# Shaping a minibinder for a wheat exonuclease-domain protein

The starting design is an 82-residue minibinder that sets its strands, loops and first helix against a largely helical patch of a 3'-5' exonuclease domain-containing protein from Triticum.

Target sequence: MAEASWSNSPPSAKHHQGEASGKEPLVVDDDVLVPGQKQDYTVPLMVDIHPKKEKLDVLCTSNPDEADKRIREIRRRLGGMLSRSIGVDVEYTREDKPPQMAAVLQLCVEDLVLVYHISAATKWPKELRPLLREKKLYTFVGFSIGGDKEKLKLSGLEINPDKYVDMQRKWRVPNNGKKWQALAEFAASLIHPSYKEMKQKINKKLDHKLWGDSPLPNNLIEYAAKDAYITYEACKKIEIVKEGLKYWQEANDHWDDPYYWGY

Starting design: MEKKKVHVIFKVNEDGTVNAVLRVKKGDKERVFRLEDITKEIFINILKDIKGDYEVELSVDSEEEKDIEFKKEILRKVFGLN

In silico complex, binder last:
């Protein structure tokens, strides 16, 4: 059966005859990212995370076919789930060379991670934009996503805004209603307390000027993958907590309802 | 006027996370809620939230040292007991 991905960029075939301002070029191939860049790369890694967890299965790539393979794996994994959340994080190009763009996009479902190196890519994967633009099936979760949304839009990889959720805005600490101020706090609260210190120490040792440079060193690949995993896993854990609290609140709200208690 | 009651049973896992069962009781009826692999911090915050509306009975699932130690921590941090 041929692949049914017709949602891969309709603009590549689009022409129009209306008034041309002289700025609207004839579109030759929308899927080309960086003309003239000749080499892509792929780095598979098994990454340790949290002492009790199995390793993350990380694929860092700028190759469109390798990215599509991992995206299809992610879709297969999601197909077996009731809650189809995808953890998302973005790394940016150098701040001192504006405009700052999305350099790396990370997608995580369970132990599967794609680290897609946008800055090193020469051609869009066929499956990437249809995944990000999906209207119904998936929820993309990030933490403090305002900058990420902007950078992805500028880079041609906008995630459907109706399906892209900011965990910092959506969830609050049980009991006190406070907002988690940082991803490290969110992860420390929900996954393991060591994340509060670990992210600060790791971040100090990384050269964040390299996100635009190819190939990424392994320590940046590991960092990027861990951020997406932390976002995904913390989302899953808080969903469990919030669902549990709803049941407690339901009992409280229906305390005097004999139907609720089965009388 | 009888205060609402909940029985919270927990176990500290080998990795330091907590599994818990919350039994909300009304007369001879109950509803059971389960939490798995949550951090001690979140569990403490959940208990602080629950105690505002419920009288909490707190038990350990086993009598291992880590469970007893954490029970003492909860009694101190949530209920103000030494």
């Amino acid at each position: 059966m041929a692949e049914a991905s017709w949602s891969n960029s309709p603009p590549s075939a689009k022409h129009h005859q209306g008034e041309a301002s002289g700025k609207e070029p004839l579109v030759v191939d929308d899927d080309v990212l960086v003309p003239g860049q000749k080499q892509d790369y792929t780095v598979p890694l098994m990454v340790d995370i949290h002492p009790k967890k199995e390793k993350l299965d990380v694929l860092c790539t700028s190759n469109p076919d390798e990215a599509d393979k991992r995206i299809r794996e992610i879709r297969r994994r999601l197909g077996g789930m009731l809650s189809r959340s995808i953890g998302v994080d973005v790394e940016y190009t150098r701040e001192d060379k504006p405009p700052q763009m999305a350099a790396v996009l990370q997608l995580c479902v369970e132990d599967l991670v794609l680290v897609y190196h946008i800055s090193a890519a020469t051609k869009w994967p066929k499956e990437l934009r249809p995944l990000l633009r999906e209207k119904k099936l998936y929820t993309f979760v990030g933490f403090s996503i305002g900058g990420d949304k902007e950078k992805l839009k500028l880079s041609g990889l906008e995630i459907n805004p109706d399906k892209y959720v900011d965990m910092q805005r959506k969830w609050r600490v049980p009991n006190n209603g406070k907002k988690w101020q940082a991803l490290a706090e969110f992860a420390a609260s929900l996954i393991h307390p060591s994340y509060k210190e670990m992210k600060q120490k790791i971040n100090k040792k990384l050269d964040h000027k390299l996100w635009g440079d190819s190939p990424l060193p392994n320590n940046l690949i590991e960092y990027a993958a861990k951020d997406a995993y932390i976002t995904y896993e913390a989302c899953k854990k808080i969903e469990i907590v919030k669902e549990g609290l709803k049941y407690w609140q339901e009992a409280n709200d229906h305390w005097d309802d004999p139907y609720y208690w089965g009388y | 006027m009888e205060k609402k009651k909940v029985h919270v049973i927990f176990k500290v896992n080998e990795d330091g996370t907590v599994n818990a069962v919350l039994r909300v009781k009304k007369g001879d009826k109950e509803r059971v809620f389960r939490l798995e692999d949550i951090t001690k911090e979140i569990f403490i915050n959940i208990l602080k939230d629950i105690k505002g509306d419920y009288e909490v009975e707190l038990s350990v699932d086993s009598e291992e040292e880590k469970d007893i130690e954490f029970k003492k921590e909860i009694l101190r941090k949530v209920f103000g007991l030494n």

All structures here are predicted, and every binding outcome is computed from them rather than measured.

At one end of the interface, binder T39 and E41 meet target S189. In the middle, binder I42 and I46 cover target L190, V241 and L245, while binder F33, I50 and Y54 gather around target W248. At the other end, binder K26 and R31 reach the target stretch from W255 to Y263. Each step mutates the current lead, initially this design, and mutations carry forward only when they produce a new lead.

## The binder's first helix and second strand

Q: Binder E41, in the first helix, rests against target S189. Should E41D be considered a downgrade from the starting design?

A: No, it is a large predicted upgrade and becomes the current lead. D41 hydrogen-bonds to target S189 and touches P174. Binder D15 also gains a hydrogen bond to target H192, although binder I46 loses its hydrophobic contacts. The shorter side chain probably places its carboxylate better for the serine.

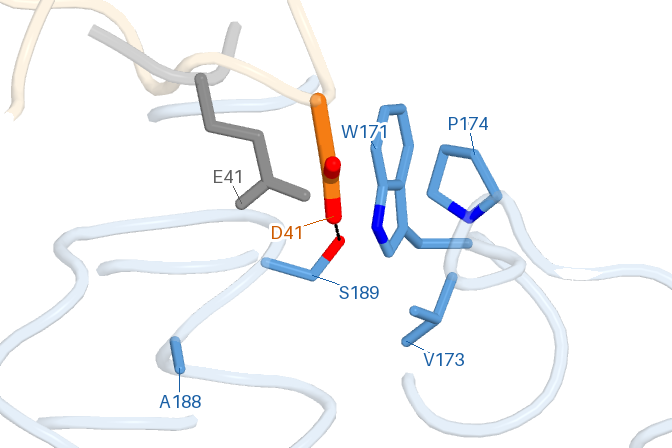
E41D near target W171, P174 and S189, with the old side chain in gray, the new one in orange and target residues in blue. Only one of the repeated predictions is pictured each time, with dashes for its possible hydrogen bonds; the description keeps to bonds found in a majority of the models.

Q: Binder K26, on the second strand, forms a salt bridge with target D256 and contacts W255, W261 and Y263. In the helix, I42 lies against target W171, L190 and V241. Is K26T/I42E predicted to bind more strongly?

A: No, it is predicted to bind far more weakly. The pose shifts, and T26 keeps only target W255. E42 pairs with target R172 and still touches L190. The new salt bridge apparently cannot repay losing the old one and putting a charge in a hydrophobic patch, though either mutation could dominate.

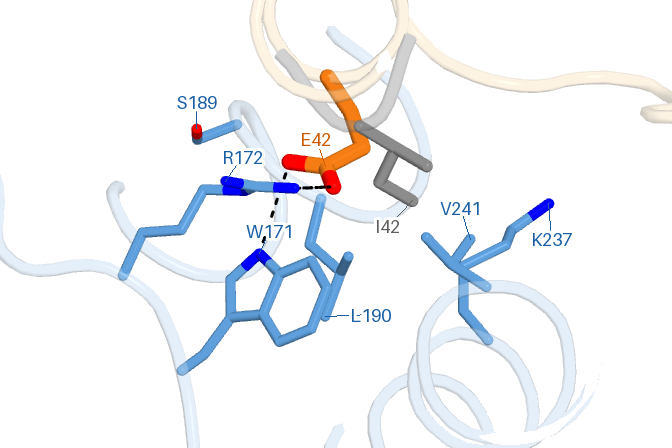
I42E among target W171, R172, L190 and V241.

## The binder's loops and the strands facing target W248

Q: Binder T39, in a loop, hydrogen-bonds to the backbone of target S189 and touches L190 and I191. Y54, on the fourth strand, leans on target W248 and N252. Is T39S/Y54K worth pursuing for binding?

A: No, its predicted binding is far worse. The complex cannot be placed reliably, so the new contacts are unknown. Losing threonine's methyl group or replacing an aromatic ring with a flexible, charged chain could each weaken the fit.

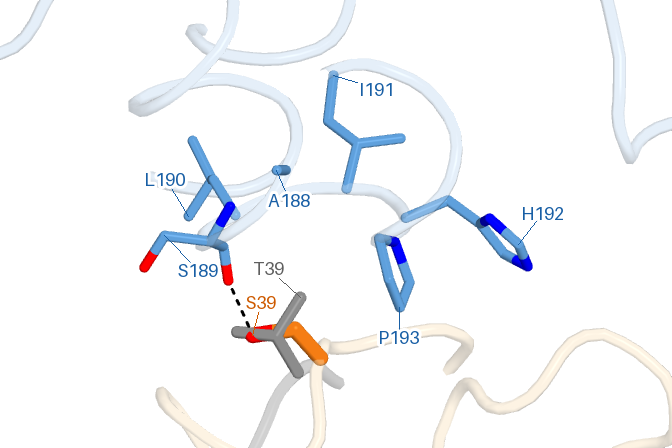
T39S beside target S189, L190 and I191.

Q: Binder R31, on the third strand, hydrogen-bonds to the backbone of target Y260 and lies along Y260 and W261. Y54 contacts target W248 and N252. Can R31Y/Y54L be regarded as beneficial for engaging the target?

A: No, it is predicted to be detrimental. Y31 only grazes target W255, and L54 keeps target W248 but loses N252. Binder D28 and K29 also let go of target Y263. A loosened hold on the target's aromatic tail may explain part of the decline.

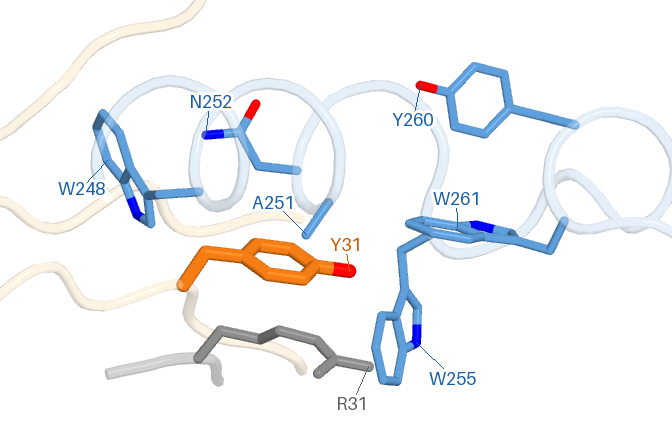
R31Y with target W255, Y260 and W261.

Q: Binder D15, in a loop, hydrogen-bonds to target H192, while Y54 sits against target W248 and N252. Should D15E/Y54M be considered a downgrade from the current lead?

A: Yes, it is a predicted downgrade. E15 touches target P51 and now bonds to H192 through its own backbone. M54 keeps both of tyrosine's partners, but binder D41 loses its hydrogen bond to target S189. The cost may lie in these altered bonds or in the missing ring.

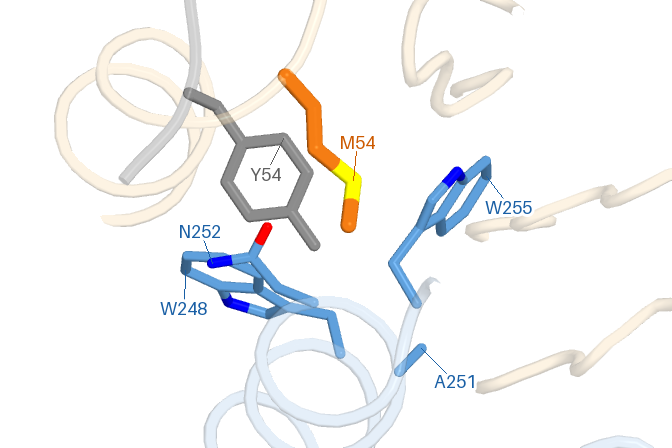
Y54M beside target W248 and N252.

Q: Binder loop residues D28 and T39 hydrogen-bond to target Y263 and the S189 backbone, respectively. Is D28S/T39M predicted to bind more strongly?

A: No, it is expected to bind more weakly. S28 hardly reaches target Y263. M39 spreads along target L190 through P193 but has no hydroxyl for the backbone bond, and binder D15 and D41 lose their hydrogen bonds too. Broader contact seems a poor exchange for these polar links.

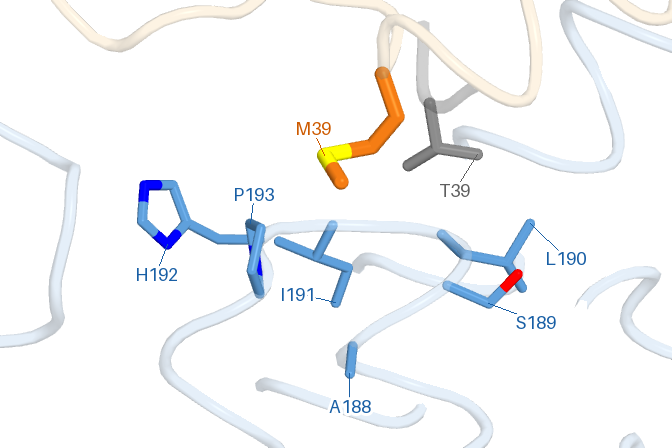
T39M along target S189, L190, I191, H192 and P193.

## The strands facing target W248 to D256

Q: Binder K26 pairs with target D256 and contacts W255, W261 and Y263. F33, on the third strand, rests on target Y247 and W248. Is K26R/F33L worth pursuing for binding?

A: Yes, it is predicted to bind better, and both mutations join E41D in the current lead. R26 keeps target W255 and the D256 salt bridge, while L33 settles against target L245 and W248. The pose shifts, pairing binder K4 with target D253 and breaking binder D28's bond to target Y263. The smaller leucine may let the sheet sit better on the target helix, but it is not tested alone.

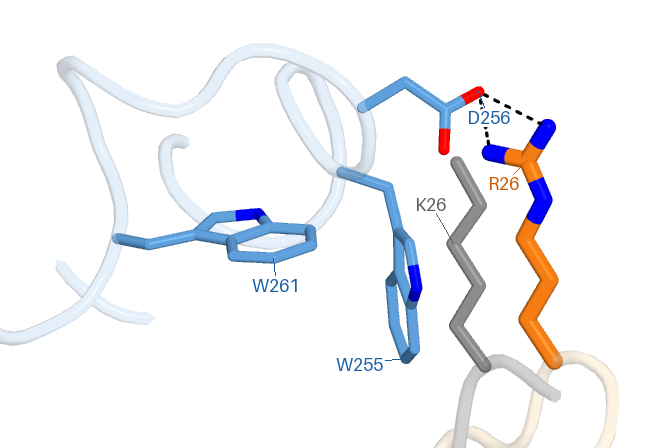
K26R near target W255, D256 and W261.

Q: Binder D15 hydrogen-bonds to target H192, and R31 now lies against target A251 and W255. Can D15E/R31M be regarded as beneficial for engaging the target?

A: No, the computed effect is detrimental. E15 retains the bond to target H192. M31 adds contact with target N252 and W261, and its backbone bonds to W248. These contacts do not explain the decline.

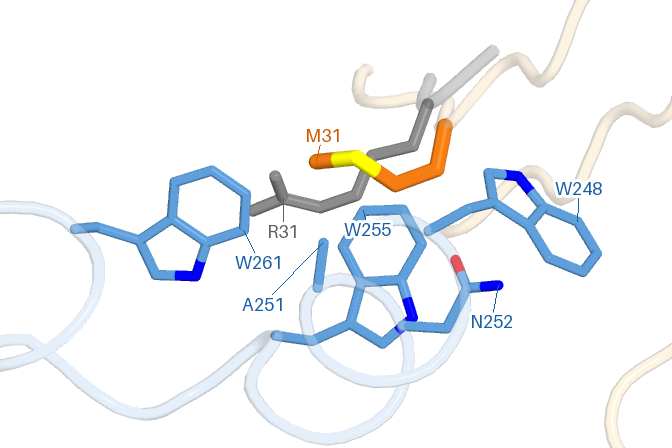
R31M among target W248, A251, N252, W255 and W261.

Q: Binder R26 forms the salt bridge with target D256, R31 touches target A251, and both contact target W255. Should R26I/R31L be considered a downgrade from the current lead?

A: Yes, it is a large predicted downgrade. Both new side chains meet target N252 and W255, and the backbone of L31 bonds to target W248, but the salt bridge disappears. That loss is a plausible cause, since K26T/I42E shares it, although neither step isolates position 26.

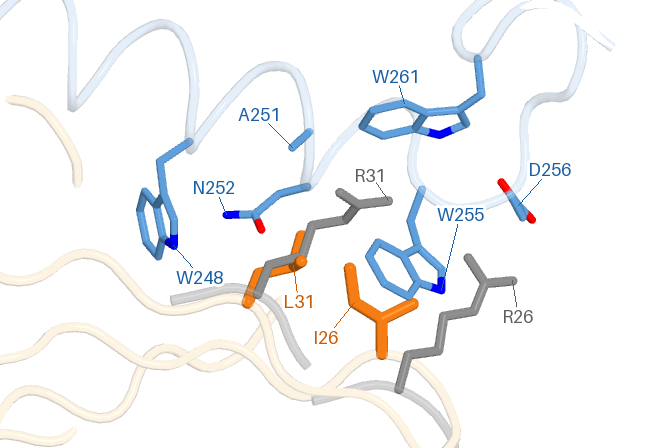
R26I/R31L with target W248, N252, W255 and D256.

Q: Binder R31 lies on target A251 and W255, while I46, in the first helix, contacts target V241 and L245. Is R31N/I46V predicted to bind more strongly?

A: Yes, its modelled binding is stronger, and both mutations enter the current lead. N31 hydrogen-bonds to target W248 and N252 while staying against W255. V46 keeps only target L245. M31 and L31 also bonded to target W248 through their backbones, so asparagine's side-chain bonds are a likelier advantage, though valine may contribute.

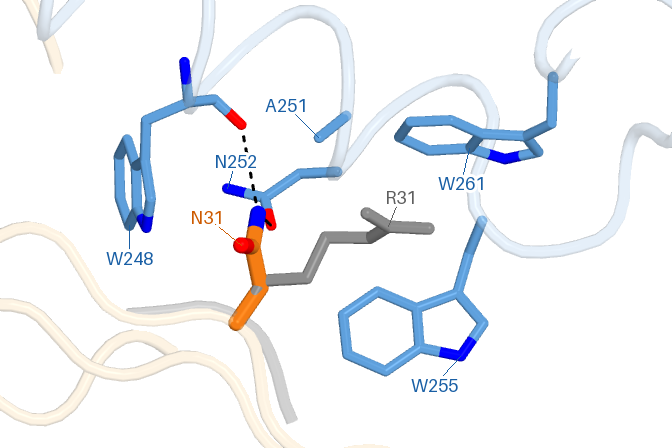
R31N beside target W248, N252 and W255.

Q: Binder R26 rests against target W255 and pairs with D256. Is the reversion R26K worth pursuing for binding?

A: Not for binding, which is predicted to be essentially unchanged, so the lead keeps R26. Lysine makes the same contacts, suggesting that either positive side chain serves. This also points toward F33L as the source of the earlier gain, though the surrounding sequence has since changed.

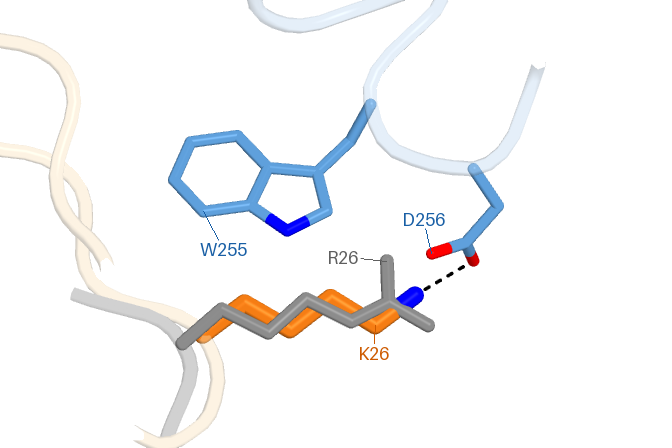
R26K next to target W255 and D256.

## The rim of the interface and the patch at target S189

Q: Binder D37, on the third strand, just brushes target K237, and I50, in the helix, contacts target L245. Can D37G/I50V be regarded as beneficial for engaging the target?

A: No, it is predicted to be inconsequential, and the lead stands. G37 makes no lasting contact, and V50 only skims target L245, W248 and Q249. Binder D49 moves against target L245, perhaps offsetting the smaller valine.

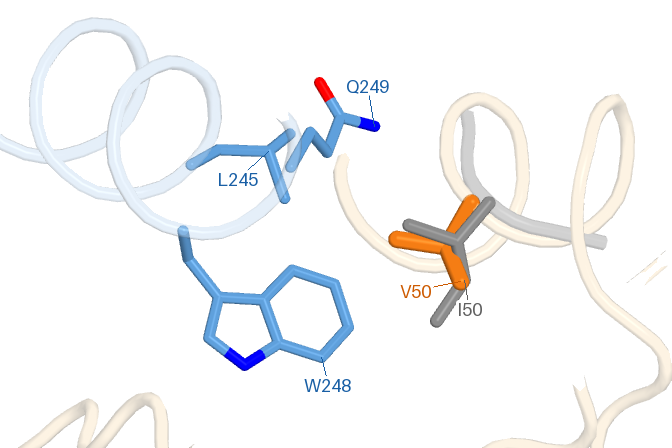
I50V near target L245, W248 and Q249.

Q: Binder K4, on the first strand, touches target N252 and forms a salt bridge with D253. E30, on the third, grazes target W255. Should K4Y/E30K be considered a downgrade from the current lead?

A: No, it is essentially a lateral move in the prediction and is not kept. Y4 exchanges the salt bridge for a hydrogen bond to the backbone of target N252, possibly an even trade. K30 remains marginal.

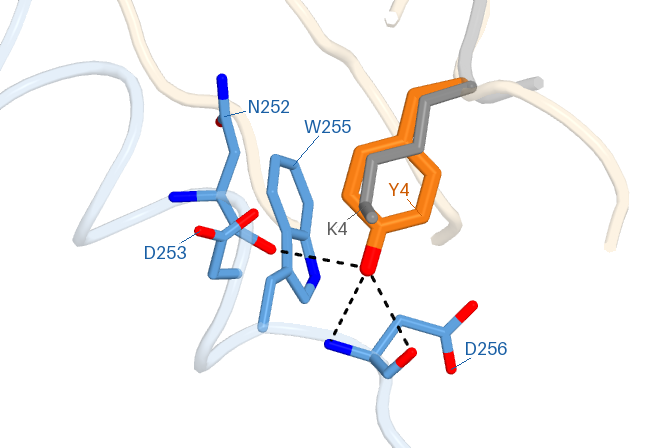
K4Y beside target N252 and D253.

Q: Binder D37 and the helix residue D49 make only faint contact with target K237 and L245, respectively. Is D37N/D49R predicted to bind more strongly?

A: No, predicted binding is comparable, and the lead is unchanged. N37 stays at the fringe, while R49 reaches onto target L245. Charge seems to matter little at these positions.

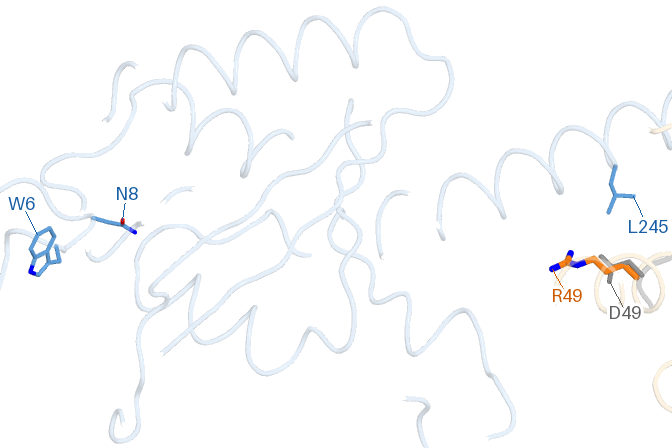
D49R with target W6, N8 and L245.

Q: Binder D15 and D41 hydrogen-bond to target H192 and S189, respectively. Is D15M/D41Q worth pursuing for binding?

A: No, it is predicted to bind worse. Each new residue touches the same partner but loses the hydrogen bond. Methionine lacks a good acceptor, and glutamine, like the original glutamate at 41, may be too long. Their separate costs are unknown.

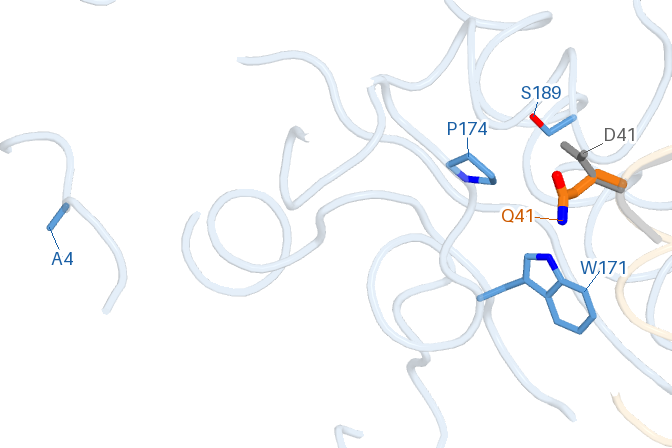
D41Q near target W171, P174 and S189.

## The whole interface

The best design carries K26R/R31N/F33L/E41D/I46V. Its interface is modelled with confidence, and it is predicted to bind far better than the start.

Final design: MEKKKVHVIFKVNEDGTVNAVLRVKRGDKENVLRLEDITKDIFINVLKDIKGDYEVELSVDSEEEKDIEFKKEILRKVFGLN

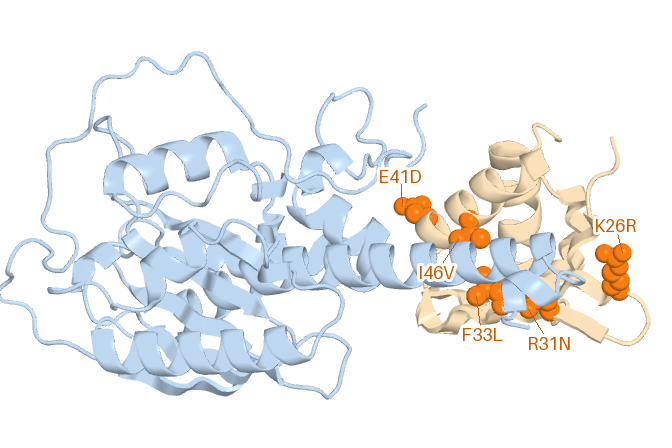
The final complex, with the target in pale blue, the binder in pale orange and side chains that differ from the start as orange spheres.

Around target S189 and H192, the predictions favor short hydrogen-bonding side chains: binder D41, T39 and D15. The evidence is clearest for D41, the only gain from a single mutation. In the middle, they favor hydrophobic binder residues at 33, 42 and 46 over target L190, V241, L245 and W248, with tyrosine at 54. Farther along, they favor a small amide at binder position 31 for target W248 and N252, and lysine or arginine at 26 for target D256.

Binder positions 4, 30, 37, 49 and 50 tolerate the substitutions tried. Judging from paired mutations, the predictions disfavor removing the positive charge at 26, adding a negative one at 42, placing a large hydrophobic residue at 31, or replacing D15, T39 or Y54.